Side-chain substitutions in an antibody Fv against a RelE/ParE family toxin

The target is a type II toxin-antitoxin system RelE/ParE family toxin from Isosphaeraceae.

Target sequence: MKYRVVVTARARADAVEAFRWMFERSPDAAARWYVGLEKAIAALAETPMRHPVAEEESEHLGIPLRQMLYGRRRGVHRILFSIEHDVVTLHFIRHGAQGPIEH

Starting Fv, numbered sequentially along each chain: VH: QVQLVESGAEVKKPGSSVKVSCKASGGSISDLDISWVRQAPGQGPEWMGGIVPSLGTTKYAPKFQGRVTITADDFAGTVYMELSSLRSEDTAMYYCAKLEFSLLRSYLDVWGKGTTVTVSS VL: QSVLTQPPSVSAAPGQKVTISCSGSSSIMGVVHISWYQQLPGTAPKLLIYDNNKRPSGIPDRFSGSKSGTSATLGITGLQTGDEADYYCGTRDMNILDGYVFGGGTKLTVL

Computed backbone of the complex, before any changes:
């Protein structure tokens, strides 16, 4: 079964912010990271349920969120998404060291 | 299908301001990312700025930073663009357009028919 | 100081094929998707191609797009006098990712 993947305005803003931070340090690395991010998100169209539930965030926000890790070592980001019917919705993209999500 | 309609043509004096509205129908403005694009006579289109009403955020092209303000009224289904300190070079056709984008994709898929702002001395 | 460079004009006879190029830096062209807009005289621009090579509903397949290396190309086959217009490429501004940028435009003349 193939899911339709939707990116919220919040998740887009998160990606832009991460990209902008990386771009200031290395434009080429930022570009590769952003292209890889798009591919990782597209891959959620297949078996998104295999990614673990983000229990703390799910409870805090009152929606069932799962997480996918993207990146390596200190550059890891958590992609937080929900599944409803055949739609995967990305809600947040957070650096691994970021604090709690606010409303 | 979303449709966008700008307010009517305006003639303004140098140093004044203009506020153009863009009314959306066939969809909720809170689900739309709206851009303003202008086109001076004989020239190509120029992106001025945009608004994401669901986040309440705006971005402006550096050329217009400080002179342009874009706002939205979700209840009225309307986006506004105000350009201040007008000069003759601001004489142009002004469009609102719906910006579709994801991470790497960005395109303006629905355009208003445009409205003329003429700045005459 | 357009990030995207287009030839200022192209021309071809009715029934012929024409291509219009849109060039940018390799770092930009490697990560962005290019769109094309047609502007008939006295009208608003209209989306012609999105995501490099996809057509919106209602755009005939004689309009095509491609992207390779540092360049994107709009192809128009079976030229008609009604195709005489200005053509613009456009993409996301990678310095201001919520922003947008257009090419300088290409005037197509059908002789």
């Amino acid at each position: 079964m193939k899911y339709r993947v939707v990116v919220t305005a919040r998740a887009r803003a998160d990606a832009v912010e991460a990209f902008r931070w990386m771009f200031e340090r290395s434009p080429d690395a930022a570009a590769r990271w952003y292209v890889g991010l798009e591919k990782a998100i597209a891959a959620l169209a297949e078996t998104p349920m295999r990614h673990p539930v983000a229990e703390e965030e799910s409870e805090h926000l009152g929606i069932p969120l799962r997480q996918m890790l993207y990146g390596r070592r200190r550059g890891v980001h958590r992609i937080l998404f929900s599944i409803e019917h055949d739609v995967v919705t990305l809600h947040f993209i957070r650096h691994g060291a970021q604090g709690p999500i606010e409303h | 299908q979303v449709q966008l309609v700008e307010s009517g043509a305006e003639v303004k004096k140098p140093g004044s301001s203009v506020k153009v509205s863009c009314k959306a129908s066939g969809g909720s403005i809170s689900d739309l990312d709206i851009s303003w694009v202008r086109q001076a006579p004989g020239q190509g289109p120029e992106w001025m700025g945009g608004i994401v009403p669901s986040l309440g955020t705006t971005k402006y092209a550096p050329k217009f930073q400080g002179r342009v303000t874009i706002t939205a009224d979700d209840f009225a289904g309307t986006v506004y663009m105000e350009l201040s300190s007008l000069r003759s070079e601001d004489t142009a056709m002004y469009y609102c357009a719906k910006l579709e984008f994801s991470l790497l994709r960005s395109y303006l898929d629905v355009w208003g028919k445009g409205t003329t702002v003429t700045v005459s001395s | 100081q357009s990030v995207l460079t287009q030839p200022p004009s192209v021309s071809a006879a009715p029934g012929q094929k024409v291509t219009i190029s849109c060039s940018g830096s390799s770092s930009i062209m490697g990560v962005v998707h290019i769109s094309w807009y047609q502007q008939l005289p006295g009208t608003a621009p209209k989306l012609l191609i999105y995501d490099n090579n996809k057509r919106p509903s209602g755009i005939p397949d004689r309009f095509s797009g491609s992207k390779s290396g540092t360049s994107a190309t709009l192809g128009i086959t079976g030229l008609q006098t009604g195709d005489e217009a200005d053509y613009y490429c456009g993409t996301r501004d990678m310095n201001i990712l919520d922003g947008y940028v257009f090419g300088g435009g290409t005037k197509l003349t059908v002789l």

All structures and binding effects described here are computed predictions, not laboratory measurements.

The first variant is VH F101W, in CDR-H3, where the phenylalanine packs against R12 on a helix of the target. The substitution is expected to leave affinity essentially unchanged. Tryptophan rests on the same arginine and reaches nothing new, so the larger ring seems to add little. The starting Fv remains the best design so far.

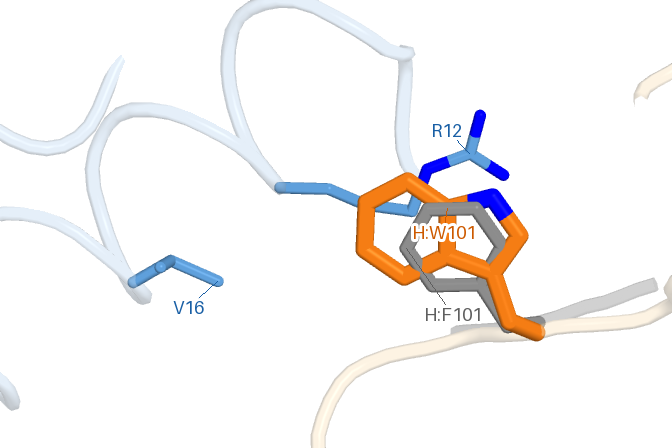
VH F101W is shown with target R12 and V16, with the old side chain in gray, the new one in orange and target residues in blue. These views use one predicted model apiece and draw its polar contacts as dashes; some don't hold up in repeat predictions, and the text doesn't count them.

VL N95R changes a CDR-L3 asparagine that has no steady contact with the target. This variant is expected to enhance affinity, and it becomes the best design so far. The arginine packs against target F23. A long side chain can lie along an aromatic ring, which may contribute here, although one new contact does not establish the cause of the gain.

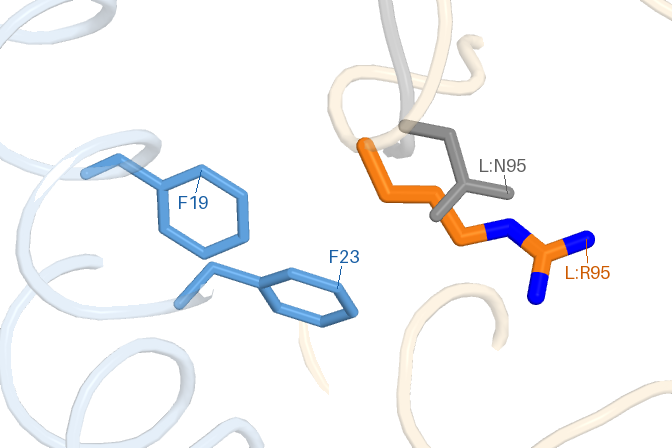
VL N95R is shown with target F19 and F23.

In CDR-L1, VL S26N replaces a serine that only grazes target D28. No appreciable change in affinity is expected. The asparagine finds no lasting partner, and the hydrogen bond from VL R92 to target Y34 disappears without an evident cost. Position 26 appears peripheral, and the serine stays.

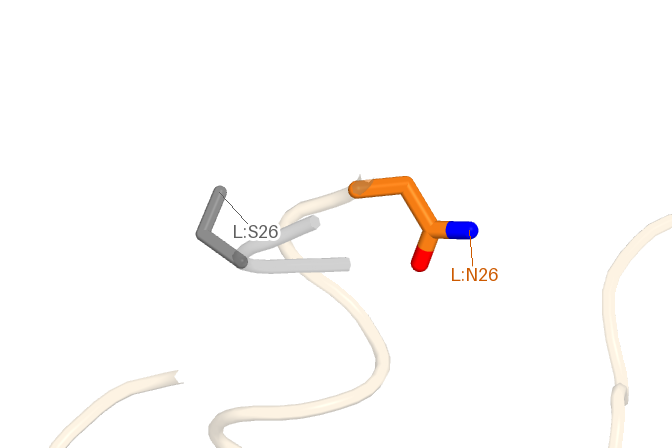
VL S26N is shown with the earlier binder laid onto the new pose and no target residue close enough to draw.

VL D98P puts proline in place of a CDR-L3 aspartate that lightly brushes target V16. The substitution is expected to reduce affinity and is dropped. The variant has no reliably predicted binding pose, so its contacts cannot be read. Proline removes a negative charge and restricts the backbone, and either change could unsettle the loop or its fit to the target.

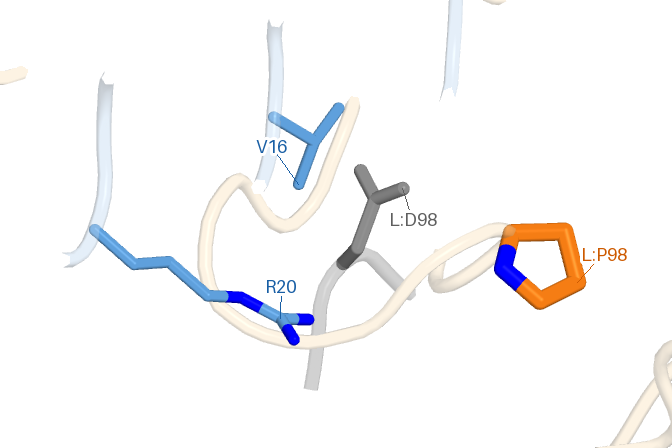
VL D98P, laid onto the earlier design's pose, is shown with target V16 and R20.

VH L55S alters CDR-H2, where the leucine packs against target A9. Predicted affinity falls, and the leucine is retained. The model cannot place this variant on the target with confidence. A plausible inference is that serine is too short and polar to cover the nonpolar patch that leucine shields from water.

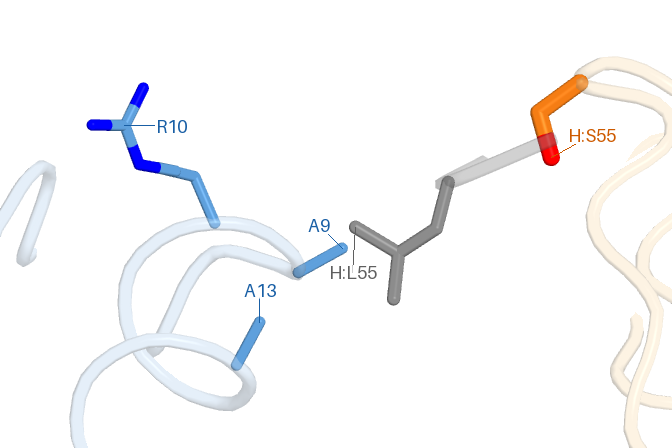
VH L55S, laid onto the earlier design's pose, is shown with target A9, R10 and A13.

VH F101H returns to the phenylalanine that packs on target R12 and, in the best design so far, also hydrogen bonds to it through the backbone. This substitution is expected to enhance affinity greatly and is carried forward alongside VL N95R. Histidine both packs on the arginine and hydrogen bonds to it, while VL L97 gains contact with target A13. A compact ring with polar nitrogens may suit this charged neighbor, though the gain could also come from how the surrounding loops settle.

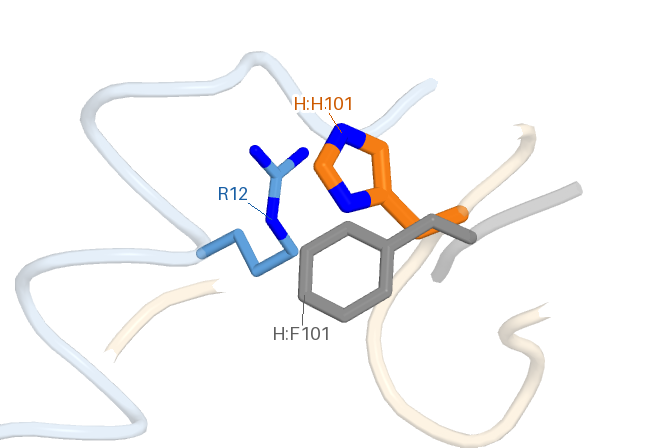
VH F101H is shown with target R12.

VL G30R adds a side chain to CDR-L1 at a glycine that makes only glancing contact with target V35. An enhancement of affinity is expected, making this the best design so far. The arginine forms a salt bridge with target D28 and packs on target A31. Nearby, VL S27 shifts from target F23 to P27, and VL I28 comes to rest on target F19 and F23. The benefit probably combines a well-placed opposite charge with more extensive packing along the loop.

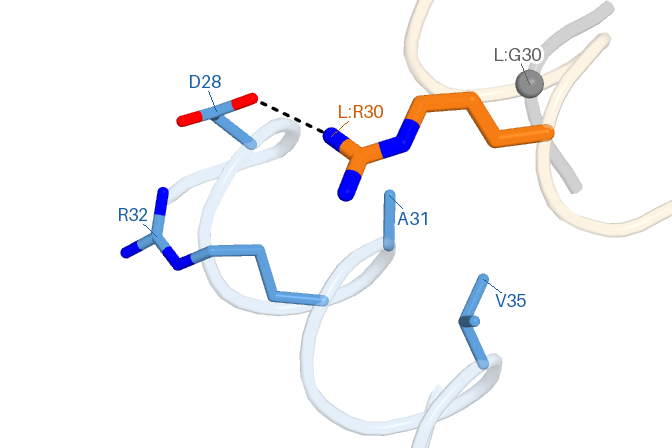
VL G30R is shown with target D28, A31, R32 and V35.

VH L103Q changes a CDR-H3 leucine that packs on target V7, E38 and I41 and hydrogen bonds through its backbone to target Y34. The variant is expected to enhance affinity and becomes the best design so far. Glutamine hydrogen bonds to the backbone of target V5 and packs on target V5 and V7, both strand residues. Its amide can satisfy a backbone group in a way that a leucine side chain cannot, which probably helps.

The rest of the interface shifts too, and may share in the effect. VH D33 forms a salt bridge with target R12, and VH L104 gives up target E38 for R12 and A15. VL S27 loses target P27, and VL I28 loses target F19.

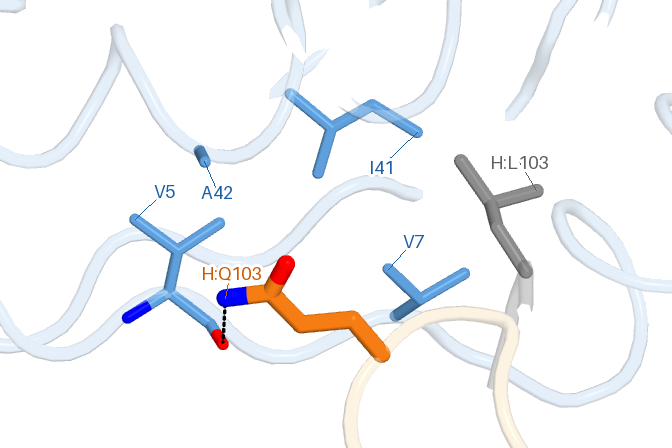
VH L103Q is shown with target V5, V7, I41 and A42, with the earlier binder laid onto the new pose.

VH Q103F puts an aromatic ring in place of that glutamine, with its backbone partner at target V5 and its packing on V5 and V7. This is expected to reduce affinity, so glutamine stays. Phenylalanine packs on target V5, V7, I41 and A42 but lacks the hydrogen bond to V5. Target E38 loses its hydrogen bond with VL H33, while gaining one with the VH L104 backbone and a salt bridge with VH R105. Since both leucine and phenylalanine fare worse than glutamine, a polar link to the strand seems to be worth more than broader hydrophobic contact.

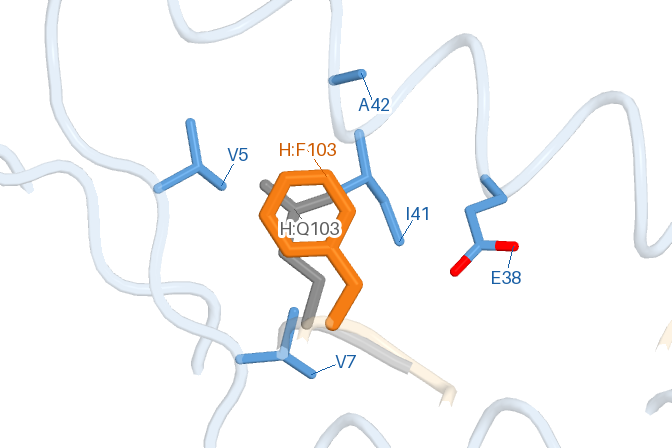
VH Q103F is shown with target V5, V7, E38, I41 and A42.

VL D98E lengthens an aspartate that by now forms a salt bridge with target R12. Affinity is expected to stay about the same. Glutamate keeps the salt bridge, although the one between VH D33 and target R12 is lost. Either acid appears to serve at a position where proline did not, and aspartate is retained.

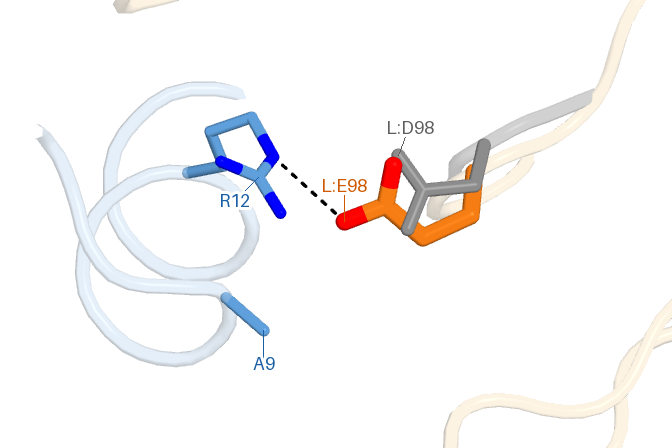
VL D98E is shown with target A9 and R12.

VL V31I enlarges a CDR-L1 valine that sits against target F19, A31 and Y34. The expected effect on affinity is neutral. Isoleucine touches the same residues, while VL S27 and I28 both lose contact with target F23. Valine probably fills this nonpolar site adequately already, and it stays.

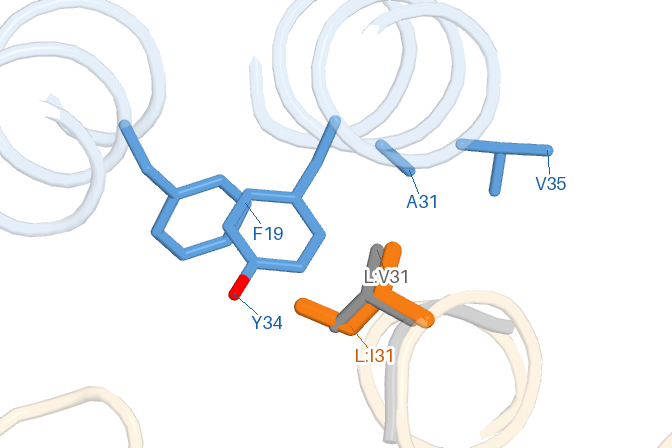
VL V31I is shown with target F19, A31, Y34 and V35.

VL R95G removes the side chain of the arginine introduced earlier, which now only skims target R20. The variant is expected to bind about as well as the best design so far, and it is not adopted. Glycine likewise has just a marginal contact with target R20. Whatever arginine offered when it replaced asparagine, its side chain seems dispensable in the present interface.

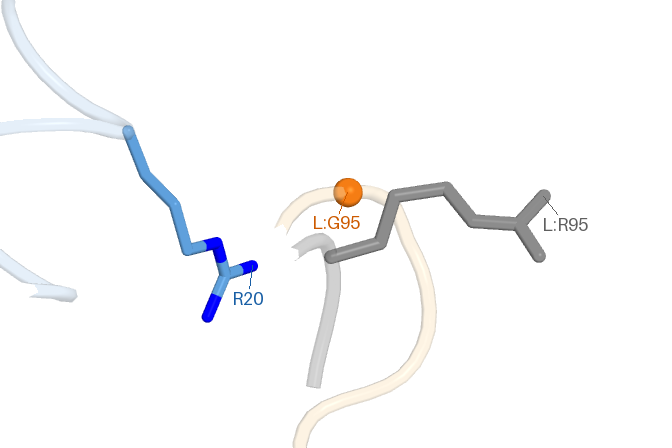
VL R95G is shown with target R20.

VH H101W replaces the histidine that packs on and hydrogen bonds to target R12. Little change in affinity is expected, and histidine remains. Tryptophan keeps the packing but not the hydrogen bond. VL M94 gains target V16, VL R95 regains target F23, and the VL I96 backbone hydrogen bonds to target R20. Meanwhile, VL I28, R92 and L97 lose their packing on target F23, R12 and A13, respectively.

These exchanges may offset one another. Tryptophan matched phenylalanine in the starting Fv and matches histidine here, so the effect of this position seems to depend on its surroundings. The hydrogen bond alone does not explain the large gain from VH F101H.

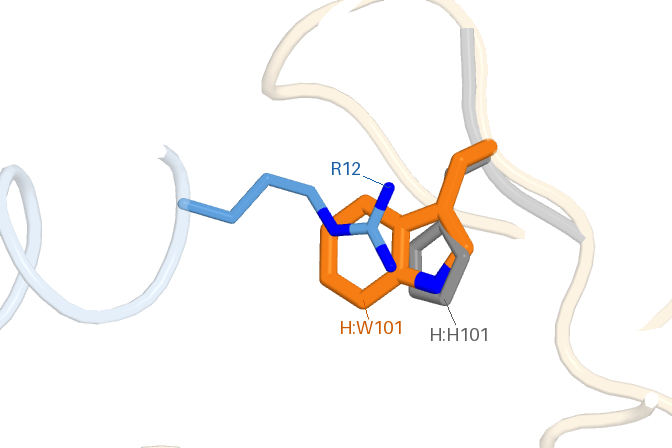
VH H101W is shown with target R12.

VH L104K places a lysine in CDR-H3, where the leucine packs among target R12, A15, Y34, L37 and I41. The substitution is expected to reduce affinity sharply and is discarded. No dependable pose emerges for the variant. Lysine would bring a positive charge into a largely hydrophobic site beside an arginine, so the likely costs are poorer packing, loss of water around the charge, and repulsion.

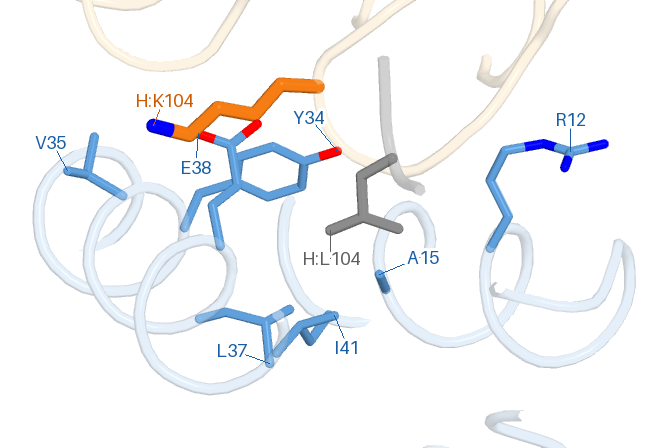
VH L104K, laid onto the earlier design's pose, is shown with target R12, A15, Y34, V35, L37, E38 and I41.

VL R92Q neutralizes a CDR-L3 arginine that hydrogen bonds to target Y34 and packs on target R12, bringing two positive charges close together. Predicted affinity hardly moves. Glutamine keeps only a faint contact with target Y34, so relief from repulsion may be canceled by the lost packing and hydrogen bond. The arginine stays.

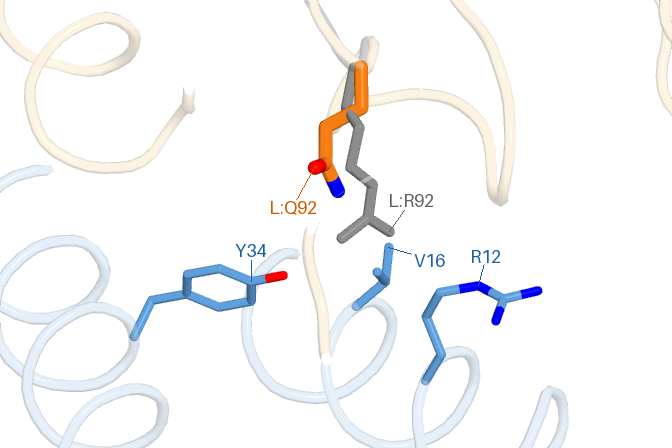
VL R92Q is shown with target R12, V16 and Y34.

VH S54D introduces a negative charge in CDR-H2, at a serine that just reaches target A9. This variant is expected to leave affinity much as it is, and it is not carried forward. Aspartate makes the same slight contact and forms no salt bridge, which suggests that a charge gains little without a partner in reach.

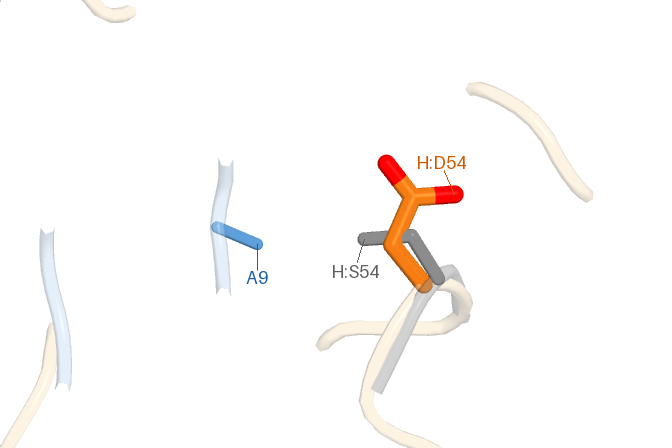
VH S54D is shown with target A9.

VL R95E reverses the charge of the arginine that lies at the edge of contact with target R20. Affinity is expected to be about the same, so arginine is kept. Glutamate packs on target R20 without forming a salt bridge. With arginine, glycine and glutamate performing alike, this position appears tolerant, and the contacts do not fully explain the earlier gain over asparagine.

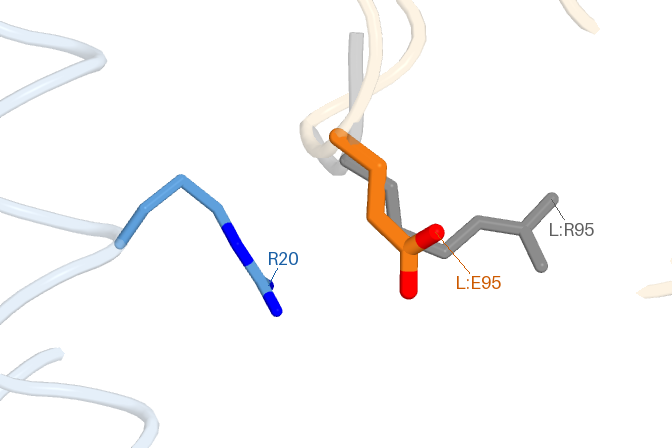
VL R95E is shown with target R20.

The best design overall carries VH F101H/L103Q and VL G30R/N95R. It has a confidently modeled interface and is expected to have much higher affinity than the starting Fv.

Final Fv: VH: QVQLVESGAEVKKPGSSVKVSCKASGGSISDLDISWVRQAPGQGPEWMGGIVPSLGTTKYAPKFQGRVTITADDFAGTVYMELSSLRSEDTAMYYCAKLEHSQLRSYLDVWGKGTTVTVSS VL: QSVLTQPPSVSAAPGQKVTISCSGSSSIMRVVHISWYQQLPGTAPKLLIYDNNKRPSGIPDRFSGSKSGTSATLGITGLQTGDEADYYCGTRDMRILDGYVFGGGTKLTVL

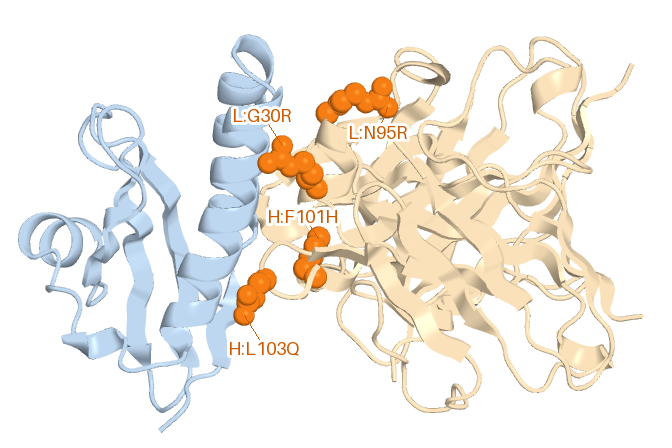
The whole final complex is shown with the target in pale blue, the Fv in pale orange and the side chains that differ from the start as orange spheres.

Against this target, the predictions favor a hydrophobic core bordered by specific polar contacts. The core calls for a nonpolar side chain such as leucine at VH 104, among target A15, Y34, L37 and I41, and another at VH 55, over target A9 and R10. Valine or isoleucine at VL 31 covers target F19, A31 and Y34, with VL M94 and L97 extending the packing along the target's helices.

Target R12 is the main polar focus. It is met by VH D33, an acid at VL 98 and a ring at VH 101, where histidine is favored over phenylalanine and tryptophan does about as well as histidine in the final setting. The predictions also favor glutamine at VH 103, bonded to the backbone of target V5, and arginine at VL 30, paired with target D28.

They disfavor lysine at VH 104 most strongly, along with serine at VH 55, proline at VL 98 and a purely hydrophobic side chain in place of VH Q103. The substitutions tried at VL 26, VL 92 and VH 54 make little predicted difference, as does the choice among arginine, glycine and glutamate at VL 95.